# Minibinder mutations against a Capnocytophaga Roadblock/LAMTOR2 protein

The starting design was an 86-residue minibinder modelled against a Roadblock/LAMTOR2 domain-containing protein from Capnocytophaga, possibly one domain of it. No binder here was made or assayed; all structures and binding effects were computed.

Target sequence: MILDELKKYADQMGSQLSGILSVSFIGTENGQILYNQSFSGLDYSATAKFEAEIVKNALQEIKYIDNINEDSLREITISNEEQIHLIYVSKDFDYLIHLITDATKVNYGVLSVIHKQCYSAMTQVVTFNTLQTELYTKVTSEAPKKESHFRKLFFS

Starting design: DDDDEDEELLKALLKLAKRLAKKGAKSLSVKMINDDDNTAYLTFDFNGDGVKVVYEGVKKSSLFSLFFRILKKIKKYFKKFKFVIN

In silico complex, binder last:
């Protein structure tokens, strides 16, 4: 269920924009790749983990700063001559969205619009705080339920 | 005169900038939004062992005051630097 929504985000970004090379979702707790998709045939997962880990460690404490609200969308851009890497920080700092793009092909104004649309749609389906509370309430039921990948992660 | 929370943010940003400059990045840009929905961009443009730090945003906001605090600490991370307000 949640992996389907991550894949949907990646598919929409790759289909609506030329020049997307990689999309990765990386959890902030363990730096693990939650989902990764390459549009170039090359494996960018090592690069995505490395950059996300550096950014995660540097920005982990932003969510505790009283003068900067917790709902701030933070966007980090790292560029060189051939590629622009974009890192979006999720609202609750639960994960990062890491994009690798071809700097000569992507329209970044259009990317910003498409990203906001796809991210908004994805977050309407997934509410991590609500799911965490419901998982605790239902785990004591008499029959184990294999309903989502999310519940197995918290109790296995 | 130091706020520990603001100090940690400045430290994190400057460490990130230094590490990326060493890795050969050309620029680092960070988007920030405060409680009043003011948006600012803080951009580090790397050139050799130097950096140009550019602020873009409302000049009478908490985000702009953060930019001035970077002026005081950037020497610890870069030997050459220049500041620009757009």
């Amino acid at each position: 269920m949640i992996l389907d929504e991550l894949k949907k985000y990646a598919d929409q970004m790759g289909s609506q924009l030329s020049g997307i090379l990689s999309v990765s979702f990386i959890g902030t707790e363990n730096g693990q790749i939650l989902y990764n998709q390459s549009f170039s045939g090359l494996d960018y997962s090592a690069t995505a983990k490395f950059e996300a880990e550096i950014v995660k460690n540097a920005l982990q404490e932003i969510k505790y700063i009283d003068n900067i609200n917790e709902d701030s969308l933070r966007e980090i851009t790292i560029s060189n001559e051939e590629q622009i890497h974009l890192i979006y920080v999720s609202k609750d700092f639960d994960y990062l969205i890491h994009l690798i793009t071809d700097a000569t092909k992507v329209n970044y104004g259009v990317l910003s619009v498409i990203h906001k649309q796809c991210y908004s749609a994805m977050t309407q389906v997934v509410t991590f705080n609500t799911l965490q509370t419901e998982l605790y309430t239902k785990v004591t039921s008499e029959a184990p339920k294999k309903e989502s990948h999310f519940r197995k992660l918290f109790f296995s | 005169d130091d706020d520990d929370e603001d100090e940690e943010l400045l430290k994190a940003l400057l460490k990130l900038a230094k590490r990326l400059a060493k890795k050969g990045a050309k620029s680092l840009s960070v988007k920030m939004i405060n409680d009043d929905d003011n948006t600012a961009y803080l951009t580090f443009d790397f050139n050799g062992d130097g950096v140009k730090v550019v602020y873009e945003g409302v000049k009478k906001s908490s985000l702009f005051s953060l930019f001035f605090r970077i002026l005081k600490k950037i020497k610890k991370y870069f030997k050459k630097f220049k500041f620009v307000i757009n």

The binder's first strand paired with the target's strand through backbone hydrogen bonds, joining K26 and S27 to target S79, S29 to target T77, and K31 to target E75. Its first helix laid L9 against target I62 and I65, L16 against target I54, and L20 against target I78.

Each step mutated the working design, the best binder so far, and was compared with it.

## Step 1: positions 1 and 31

The mutations were D to S at position 1, which had no lasting target contact, and K to E at position 31, which lay against target E75. With both, the binder was predicted to grip the target worse. No reliable pose emerged, and the pair was dropped. A glutamate beside target E75 may have caused repulsion, though it was not tried alone.

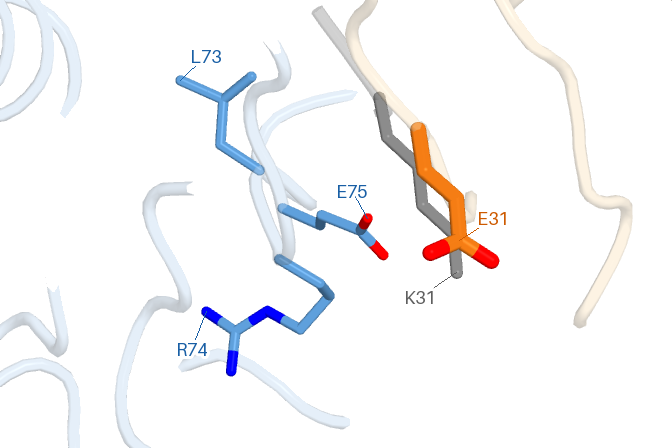
Binder K to E at position 31 near target L73, R74 and E75, with the old side chain gray, the new one orange and target residues blue. Only one of the repeated predictions is pictured each time, with dashes for its possible hydrogen bonds; only those that persist from model to model count as bonds in the text.

## Step 2: positions 6 and 35

This step changed D to N at position 6, in the first helix, and D to N at loop position 35. The aspartates had grazed target I65 and N69, respectively. The variant lost predicted affinity and was discarded. Its placement was uncertain, and such faint contacts did not explain the loss.

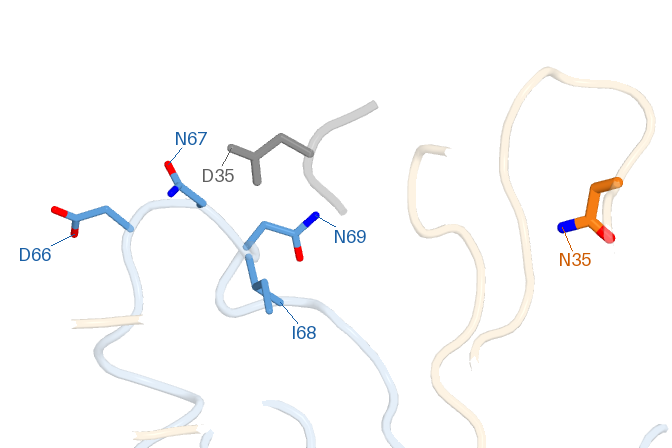
Binder D to N at position 35, with target D66, N67, I68 and N69.

## Step 3: position 30

The mutation was V to N at position 30, a strand residue that brushed target E75 and I76. The computed verdict was an impaired binder, and valine stayed. No dependable pose was found. Asparagine is polar and favors strands less than valine, so it may have weakened the pairing.

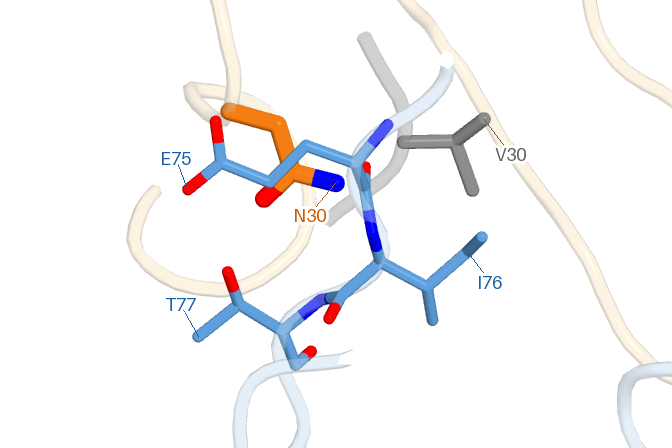
Binder V to N at position 30, with target E75, I76 and T77.

## Step 4: positions 16 and 30

This step combined L to I at position 16, which rested on target I54, with V to I at position 30, lightly touching target E75 and I76. Due to these mutations, the modelled interaction was reinforced, and this became the working design. I16 kept its partner, while I30 also just reached target L73. A larger nonpolar strand residue plausibly fitted better, but either mutation could have been responsible.

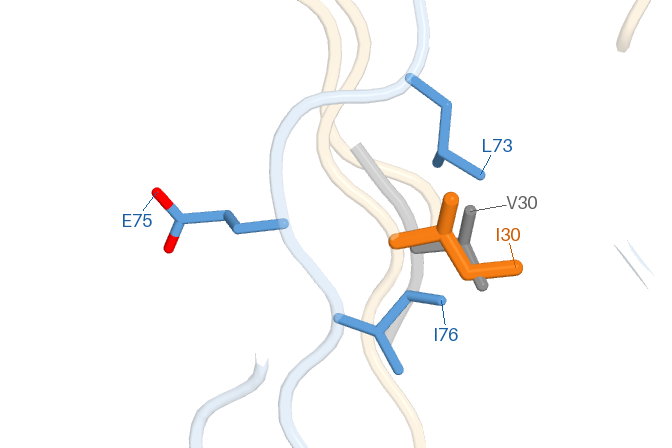
Binder V to I at position 30, with target L73, E75 and I76.

## Step 5: positions 9 and 69

The mutations were L to Y at position 9, which sat against target I62 and I65, and R to L at position 69, a second-helix residue without a steady partner. With both, the predicted grip was about the same, and neither was kept. Y9 lay against target Q60 and E61, and L69 met target I65. Binder D6, L10 and I16 gained contacts with target Y64, E61 and F50, respectively. The new contacts may merely have offset those L9 gave up.

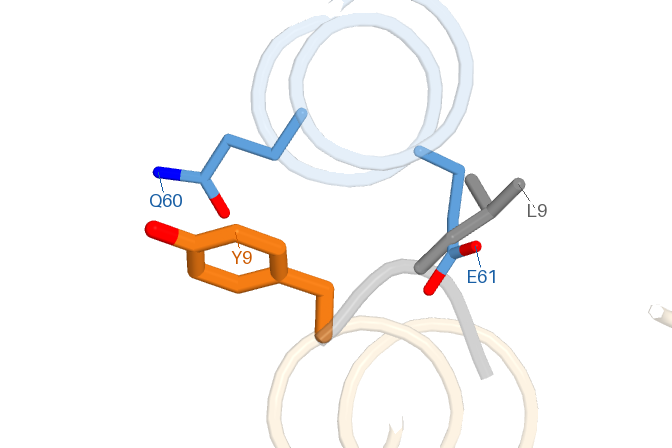
Binder L to Y at position 9, with target Q60 and E61.

## Step 6: position 34

The mutation was N to I at position 34, a loop residue skimming target S72. The variant lost much of its predicted affinity and was rejected. It had no trustworthy pose. Asparagine tolerates turn shapes that branched isoleucine resists, so the loop's conformation may have mattered more than its contact.

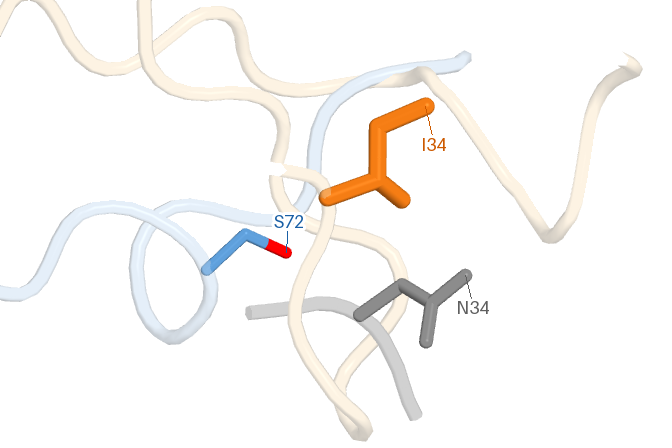
Binder N to I at position 34, with target S72.

## Step 7: position 32

This step changed M to S at position 32, a strand residue nestled against target S72 and L73. The predicted verdict was a severely impaired binder, so methionine remained. The variant could not be placed reliably. Small, polar serine probably left a gap beside target L73.

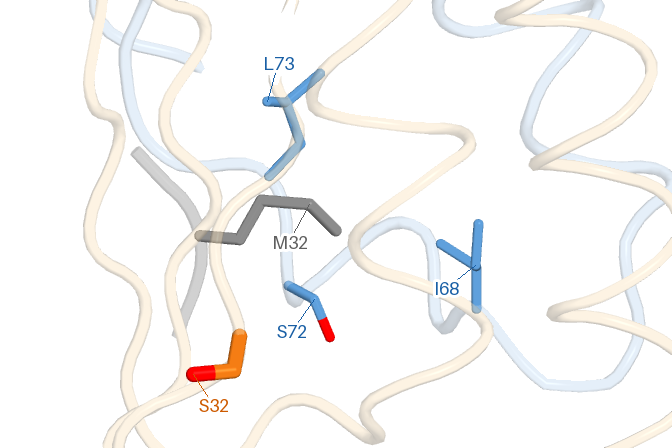
Binder M to S at position 32, with target I68, S72 and L73.

## Step 8: positions 2 and 34

The mutations were D to E at position 2, which had no regular target contact, and N to H at position 34, at the edge of target S72. Due to the pair, the computed interaction was undermined, and it was set aside. E2 found no partner, H34 grazed target N67 and S72, and binder L63 gained target I68. These contacts did not explain the decline, though the loop may again have preferred asparagine.

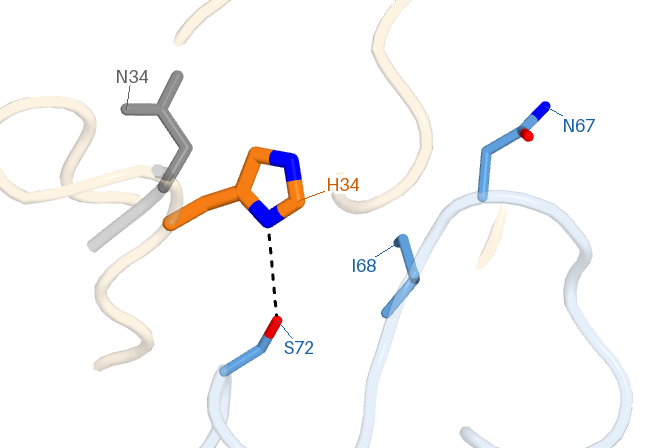
Binder N to H at position 34, with target N67, I68 and S72.

## Step 9: positions 27 and 66

This step paired S to D at position 27, whose backbone bonded to target S79, with L to H at position 66, which leaned on target I68 from the second helix. With both, the binder was predicted to grip far worse, and they were discarded. No credible pose remained. Either a charge in the paired strand or a polar ring at a hydrophobic contact could have been the cause.

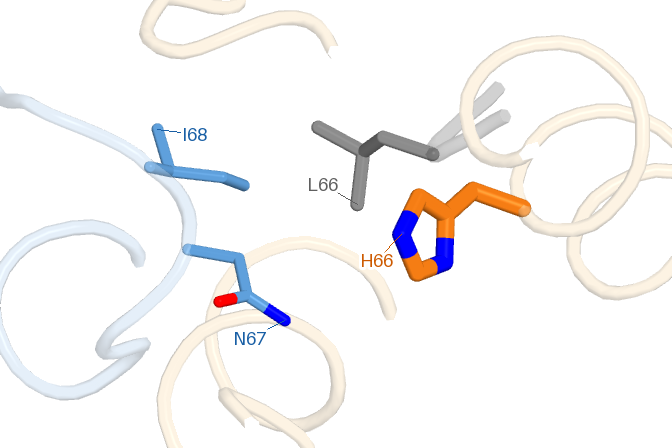
Binder L to H at position 66, with target N67 and I68.

## Step 10: position 27

The mutation was S to V at position 27, the backbone partner of target S79. The variant's predicted affinity fell sharply, and serine was retained. Its pose was unresolved. Valine usually suits strands, so this site may need serine's small size or its hydroxyl, which had bonded to target S79 in the starting design.

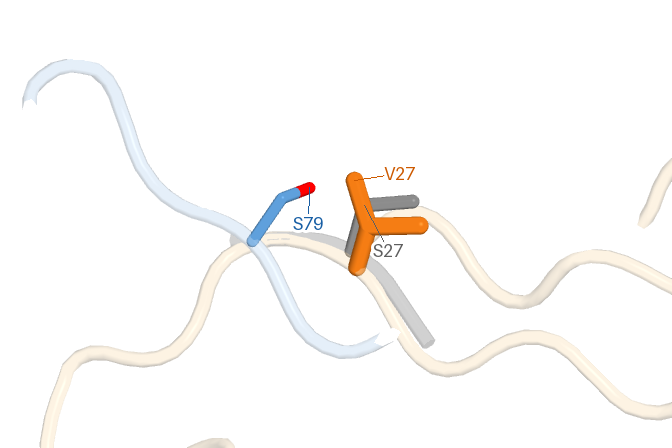
Binder S to V at position 27, with target S79.

## Step 11: position 5

This step changed E to D at position 5, a first-helix residue in slight contact with target Y64 and I65. The computed verdict was an improved binder, which became the working design. D5 settled against target Y64. With the charge unchanged, the shorter side chain probably fitted the ring more closely.

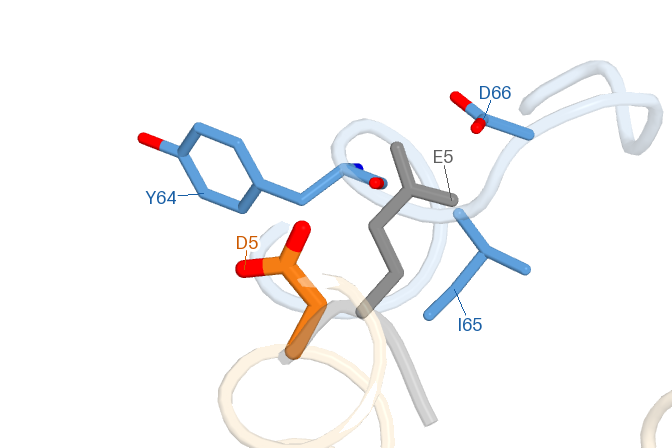
Binder E to D at position 5, with target Y64, I65 and D66.

## Step 12: position 33

The mutation was I to V at position 33, which hydrogen-bonded through its backbone to target S72 and lay against target R74. Due to this mutation, the modelled interaction was badly undermined, and isoleucine stayed. V33 kept the same contacts, while binder K23 lost target F155. That small difference did not readily explain so large a drop.

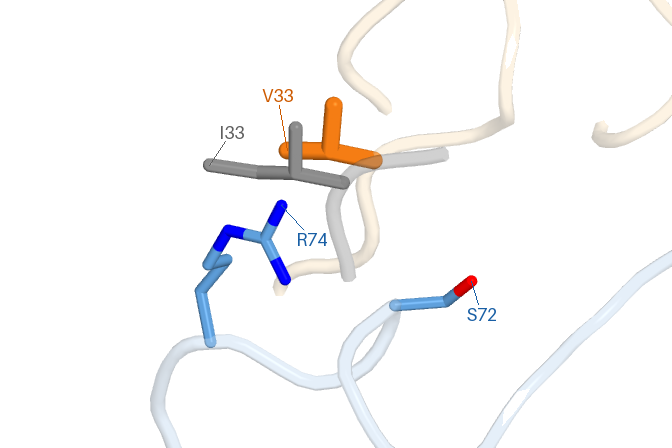
Binder I to V at position 33, with target S72 and R74.

## Step 13: positions 2 and 35

The mutations were D to E at position 2, now near the like-charged target D66, and D to P at position 35, which hydrogen-bonded to target N69 and sat close to target D71. With both, the predicted grip was better, and they entered the working design.

E2 touched target D66, and P35 rested on target N69 and D71. Binder S62 gained a hydrogen bond to the backbone of target N67, while K23 lost target F155 and K31 lost a salt bridge to target E75. Proline may have stiffened the loop and relieved repulsion. However, neutral asparagine had not helped in step 2, and neither replacement was tried alone.

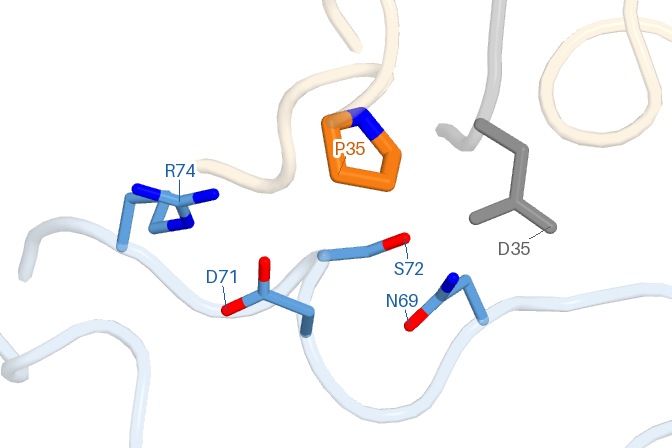
Binder D to P at position 35, with target N69, D71, S72 and R74.

## Step 14: position 66

This step changed L to A at position 66, by now lying against target I65. The variant suffered a large loss of predicted affinity and was dropped. No convincing pose was obtained. Alanine was probably too short to maintain the second helix's hydrophobic contact.

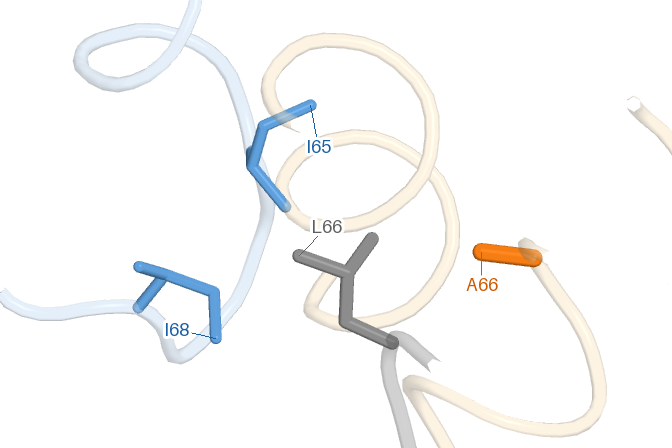
Binder L to A at position 66, with target I65 and I68.

## Step 15: positions 20 and 32

The mutations were L to V at position 20, which touched target F50, I54, I78 and F154, and M to L at position 32, which touched target I62 and S72. The predicted verdict was an improved binder, and both were carried forward. V20 kept target F50 and I78, L32 met target S72 and L73, and binder A25 gained target F155. Leucine preserved the nonpolar bulk that serine lacked, and valine may have let the helix settle, but their contributions were not separated.

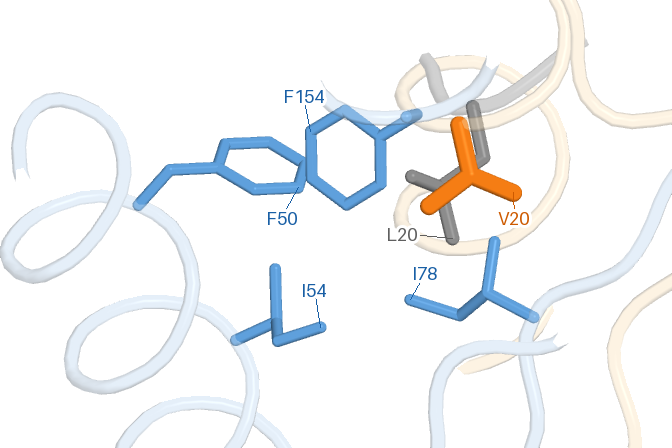
Binder L to V at position 20, with target F50, I54, I78 and F154.

## Step 16: positions 24 and 35

This step combined G to Y at position 24, a loop residue brushing target N80 and F155, with P to Y at position 35, resting on target D71. Due to the pair, the computed interaction was heavily undermined, and neither was kept. The variant had no reliable pose. Glycine and proline both shape loops, and a bulky ring could have distorted either site.

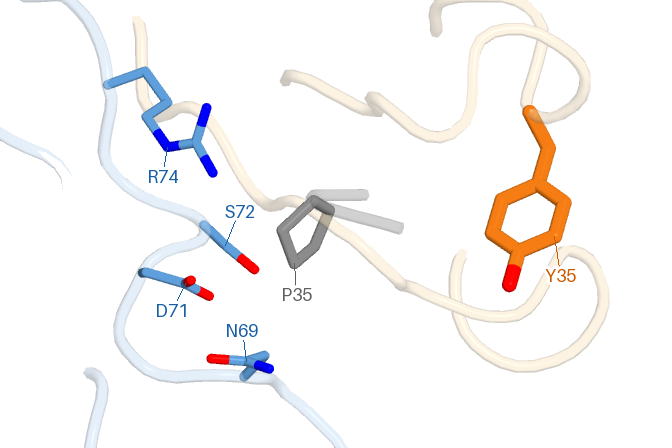
Binder P to Y at position 35, with target N69, D71, S72 and R74.

## The final design

The best design came from step 15 and carried E2, D5, I16, V20, I30, L32 and P35. It was predicted to bind far better than the start, with a confidently modelled interface.

Final design: DEDDDDEELLKALLKIAKRVAKKGAKSLSIKLINPDDNTAYLTFDFNGDGVKVVYEGVKKSSLFSLFFRILKKIKKYFKKFKFVIN

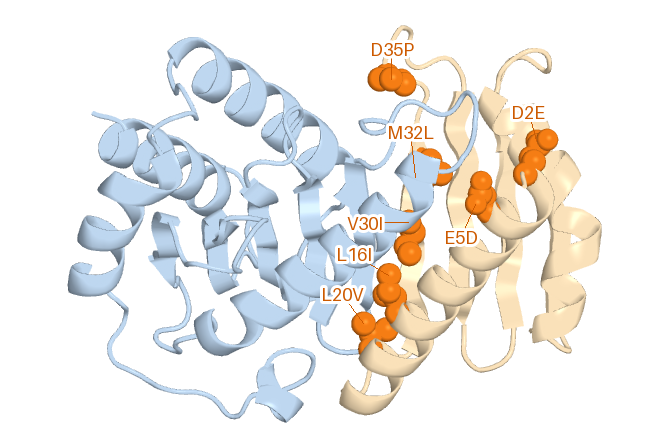
The final complex, with the target pale blue, the binder pale orange and side chains that differ from the start as orange spheres.

## What the target wants

The predictions favored a binder strand paired along target S72 to S79, with serine at position 27, isoleucine at 33, and sizeable nonpolar residues at 30 and 32. Binder K26 added a salt bridge to target E81.

They also favored hydrophobic helix faces, with binder L9, I16 and V20 covering target I65, I54, F50 and I78, and binder L63 and L66 meeting target I68 and I65. At the edges, short D5 suited target Y64, and the best loop held N34 and P35.

Predicted binding suffered with polar residues at binder positions 30 and 32, shorter ones at 33 and 66, valine at 27, and isoleucine at 34. Glutamate at 31 and tyrosines at 24 and 35 also looked best avoided, though they were tried only in pairs.